# Reshaping a minibinder against a PTS EIIB domain

The target was a PTS EIIB type-2 domain-containing protein from the Terrabacteria group.

Target sequence: MKRIIVACGSGVATSNVAAEKLRNLLREQGYHNVDVRAVDIKSLEAEAKVADLLVSITPYAIRDKELPIPSINGIPLLTGVGTADVIQQIKQILKL

Starting binder sequence: SMIRYYRRRIRRYRNSVRGNIRIILDFYRDAMRVLEEEPELEEEAFEVFEEAVEALFAARRRQ

All structures and binding effects described here came from computation, and none was measured.

## Binder helices 2 and 3 against the target surface

The first mutant carried F49I, which the model predicted would weaken the interface with the target. In the starting design, F49 on binder helix 3 rested against the target's I57, T58, I75 and L78. With isoleucine there, the binder could not be placed reliably. A shorter, branched side chain probably could not fill the space the ring had occupied.

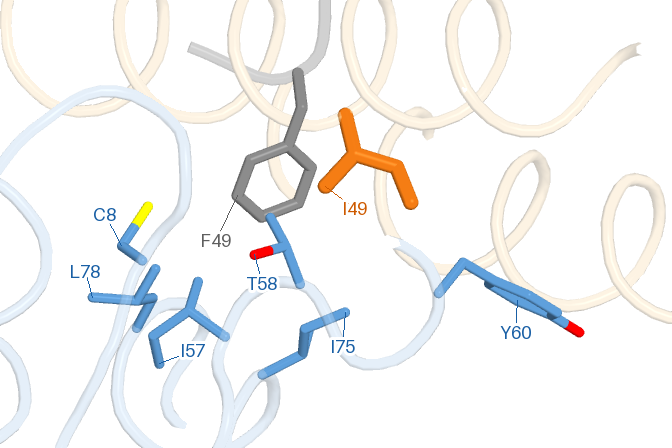
F49I is shown with the old side chain in gray, the new one in orange, and target residues including I57, T58, I75 and L78 in blue. Here and below, any dashes link polar atoms that lie close in one sampled model; only those that persist from model to model count as bonds in the text.

Had the binder taken on I24E, the expected result would have been a large loss of binding. I24, on helix 2, only grazed the target's I75 and T79, yet the mutant had no dependable binding pose. Such light contact did not account for so large an effect, though partly burying a charge beside nonpolar groups may have been costly.

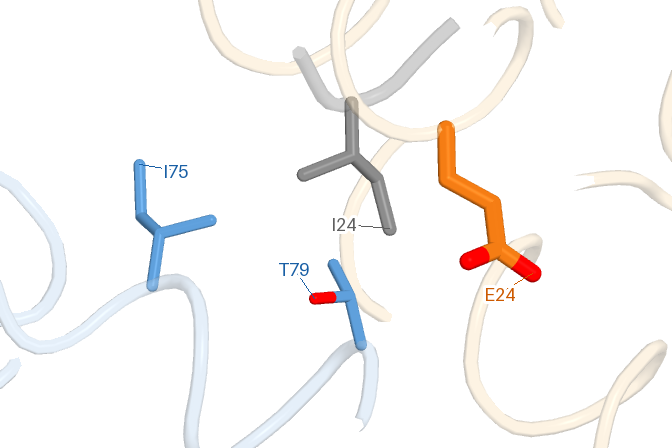
I24E is laid onto the earlier design's pose, beside target I75 and T79.

Against the current lead, still the starting design, L35R was predicted to be weaker. L35, on helix 2, had lain against the target's Y60, and the model found no convincing arrangement with arginine. A compact hydrophobic side chain seemed to suit this aromatic neighbor better than a long, positively charged one.

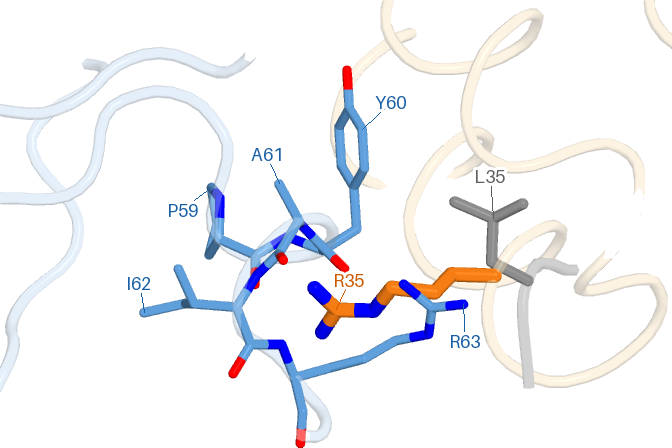
L35R is overlaid on the earlier design's pose, with target residues P59 through R63.

In this binder, E50Y reduced predicted binding. E50, on helix 3, had formed a hydrogen bond with the target's T14, whereas the tyrosine mutant's placement was uncertain. The bulky ring may have fitted poorly where the flexible glutamate had sat.

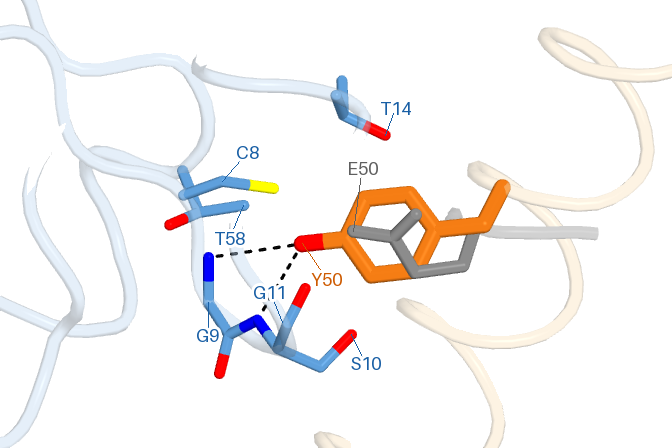
E50Y appears with target residues C8 through G11, T14 and T58.

## Helix 3 along the target's G9 loop and V17

According to the model, F46D strengthened the interface, and this mutant became the current lead. F46, on helix 3, had pressed against the target's G9, S10, T58 and Y60. Aspartate stayed against G9 and made a hydrogen bond to Y60, while binder F49 gained contact with target C8. A small hydrogen-bond acceptor apparently suited this site better than a large ring, and may have let F49 settle in more closely.

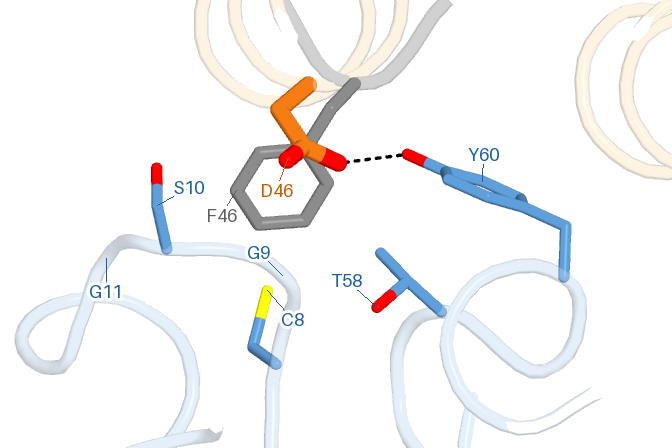
F46D is shown among target residues C8 through G11, T58 and Y60.

Adding F57H would have meant a loss of predicted binding. Binder F57, farther along helix 3, had covered the target's V17. Histidine merely brushed target V17 and L78, and binder V53 lost its contact with L78. The smaller, more polar ring was probably a poorer partner for these aliphatic side chains.

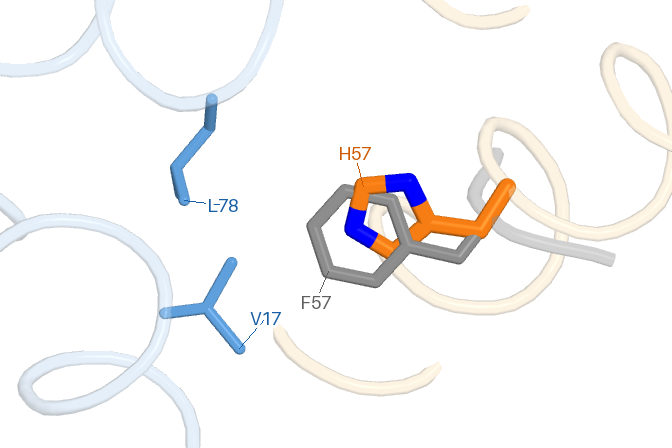
F57H is drawn beside target V17 and L78.

## The edges of the interface

Compared with the current lead, N20L was computed to be roughly equivalent, and it was not kept. Neither asparagine nor leucine at this helix 2 position touched the target consistently. Elsewhere, binder Y28 and E42 picked up contacts with target N73 and Y60, respectively, and binder F49 lost touch with target T58. Extra hydrophobicity seemed to offer little without a surface to meet it.

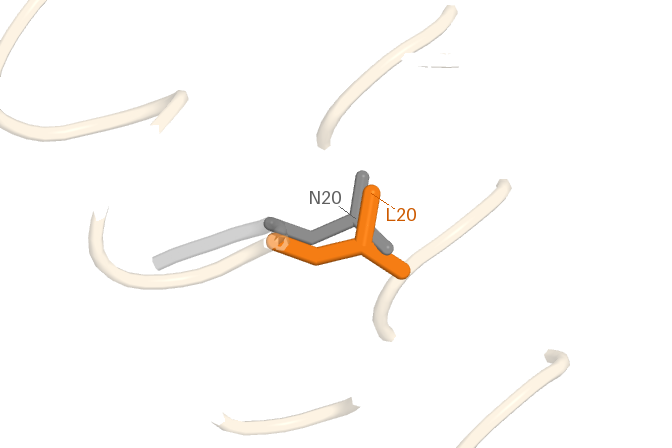
N20L is shown with no target residue near enough to be drawn.

E42Y lowered the binder's modelled affinity. E42, on helix 3, had formed a salt bridge with the target's R63. Tyrosine leaned on target Y60 and A61 instead, and binder M32 came away from target P59. The new packing apparently did not repay the loss of the charge pair and the methionine contact.

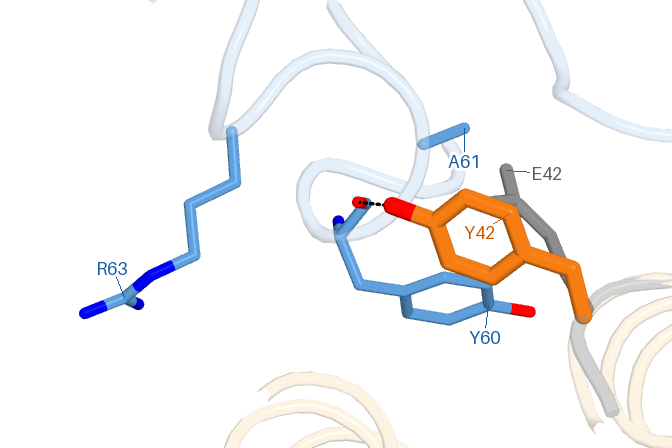
E42Y appears with target Y60, A61 and R63.

The model indicated that R60L weakened the interface. Binder R60, on helix 3, had donated hydrogen bonds to the backbone of the target's L78 and T79. Leucine, whose side chain cannot make such bonds, found no lasting contact. That loss likely outweighed a new contact between binder E42 and target Y60.

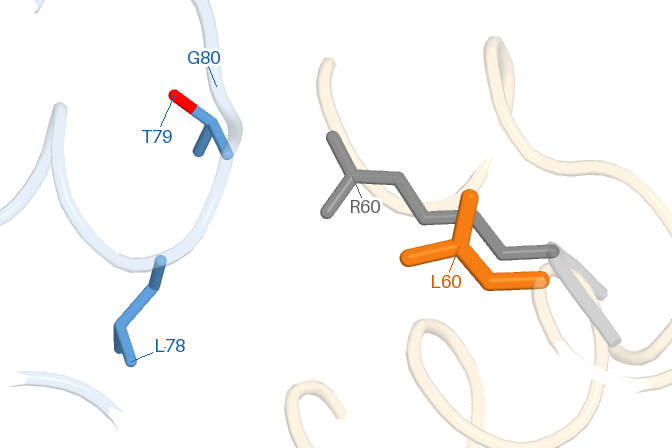
R60L is shown near target L78, T79 and G80.

## The target-facing side of helix 3

Had the current lead acquired F57E, it would have been expected to bind less well. The phenylalanine's packing against target V17 gave way to a glancing contact between glutamate and target L78. Together with the histidine mutant, this suggested that the position needed a sizeable nonpolar surface.

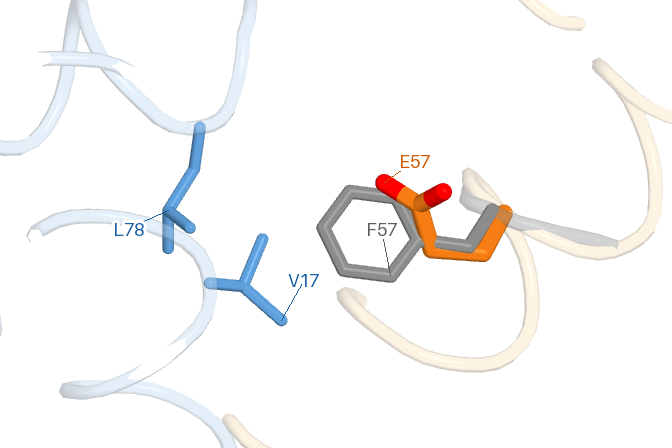
F57E is drawn with target V17 and L78.

E50P came out far weaker than the current lead in the prediction. In this background, binder E50 only skimmed the target's G11, so there was little direct contact to lose, yet the mutant had no trustworthy pose. Proline lacks the backbone amide hydrogen used in helical hydrogen bonding, so it may have distorted helix 3 right beside binder F49.

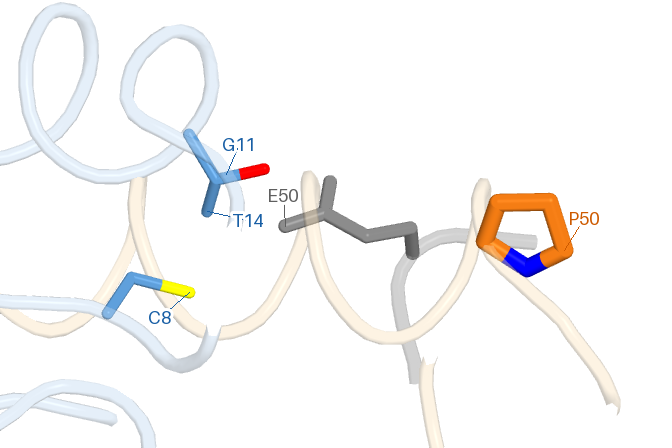
E50P is laid onto the earlier design's pose, near target C8, G11 and T14.

In this binder, F49N sharply reduced predicted binding. F49 had been nestled among the target's C8, I57, T58 and L78, and with asparagine the model could not settle on a complex. Isoleucine had given up the ring, and asparagine gave up hydrophobic character as well. Although the backgrounds differed, both mutants pointed to a need for a large nonpolar side chain.

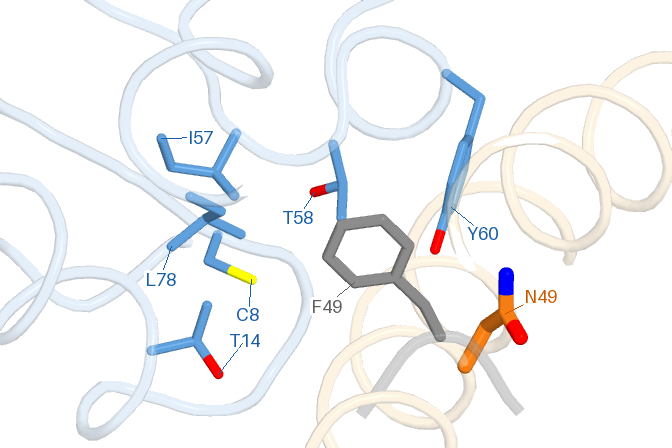
F49N is overlaid on the earlier design's pose, among target residues including C8, I57, T58 and L78.

## Helix 2 across target I75 and Y60

The model predicted that L25E strengthened the interface, so it joined F46D in the current lead. L25, on helix 2, had made only faint contact with the target's I75, and glutamate made similarly faint contact with target V81. These contacts did not explain the gain.

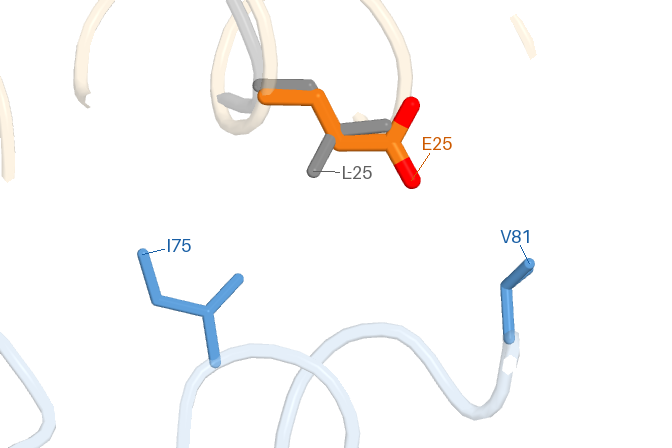
L25E is shown with target I75 and V81.

Taking on Y28S brought a large improvement in predicted binding, and the current lead became L25E+Y28S+F46D. Y28, on helix 2, had sat against the target's P59, N73 and I75. Serine scarcely reached P59 and I75, but binder M32 gained contact with target R63. The tyrosine may have acted as a wedge that kept the helix from seating well, a reminder that a side chain can touch the target extensively without helping.

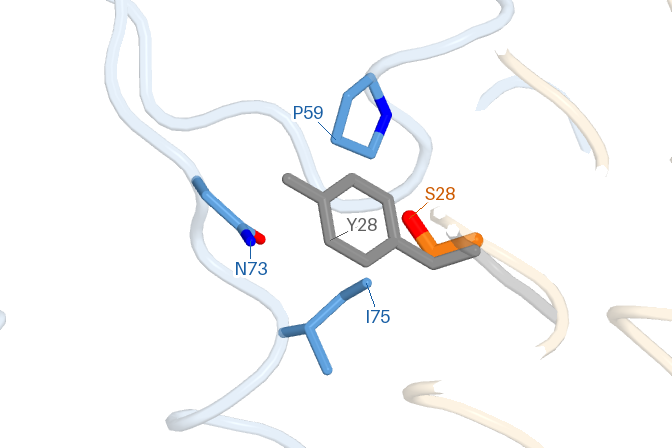
Y28S appears beside target P59, N73 and I75.

Set against this new lead, L35R was predicted to be far weaker. Binder L35 had by now been touching both Y60 and R63 of the target. Arginine kept contact with Y60, hydrogen-bonded to its backbone and formed a salt bridge with target D64, but it also brought a positive charge close to target R63. Binder A31 and F49 gained contact with target P59, while binder M32 lost target P59 and Y60, and binder D46 lost its hydrogen bond to Y60. Repulsion and disturbed neighbors probably outweighed the new bonds, consistent with this replacement's poor showing in the starting design.

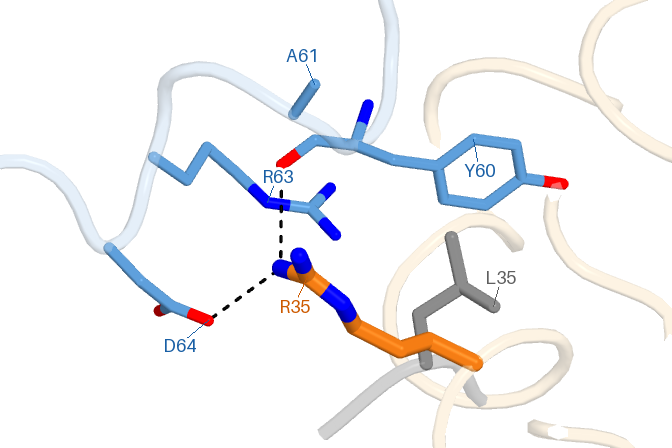
L35R is drawn with target Y60, A61, R63 and D64.

## Helix 3 beside target L78 and T79

L56F left predicted binding about the same and was not carried forward. L56, on helix 3, had lightly touched the target's L78 and T79. Phenylalanine packed against T79, as did binder I24, and binder F57 reached target L78. However, binder F49 lost contact with L78, and binder R60 lost its hydrogen bonds to the target backbone. The gains and losses appeared to cancel.

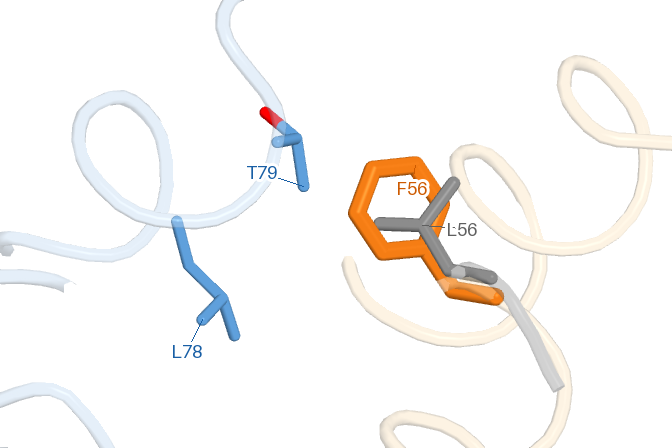
L56F is shown next to target L78 and T79.

## The interface as a whole

The best design overall was L25E+Y28S+F46D. It was predicted to bind far better than the starting design, and its interface was modelled with confidence.

Final binder sequence: SMIRYYRRRIRRYRNSVRGNIRIIEDFSRDAMRVLEEEPELEEEADEVFEEAVEALFAARRRQ

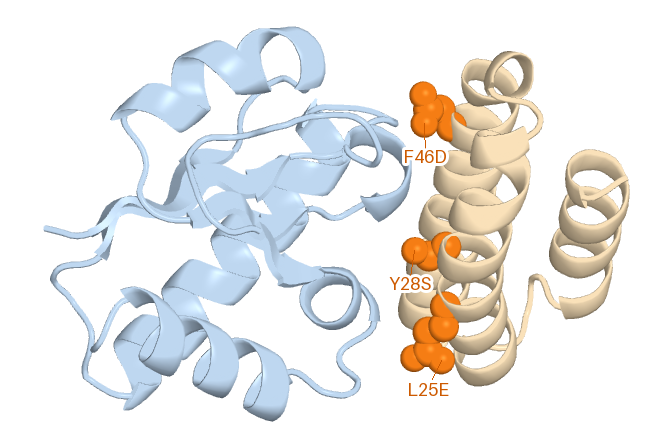
The whole final complex is shown with the target in pale blue, the binder in pale orange, and the side chains changed by L25E+Y28S+F46D as orange spheres.

The predictions favored a hydrophobic stripe along binder helix 3. It had a large nonpolar ring at position 49 against target C8, I57, T58, I75 and L78, and another at 57 against target V17. On helix 2, they favored leucine at 35 beside target Y60 and R63, and isoleucine over glutamate at 24. Binder A31, M32 and A45 also lay against target Y60, binder I21 against target T79 and V81, and binder V53 against target L78, although these positions were never varied.

Around that packing, the predictions favored well-placed polar groups on the binder: an acid at 42 to pair with target R63, aspartate at 46 to hydrogen-bond with target Y60, and arginine at 60 to reach the backbone of target L78 and T79. They also preferred a small serine to tyrosine at 28 and, for unclear reasons, glutamate to leucine at 25.

The binder changes they disfavored were shrinking F49, making position 49 or 57 polar, putting a negative charge at 24 or a positive one at 35, placing tyrosine or proline at 50, and trading E42 or R60 for more hydrophobic side chains.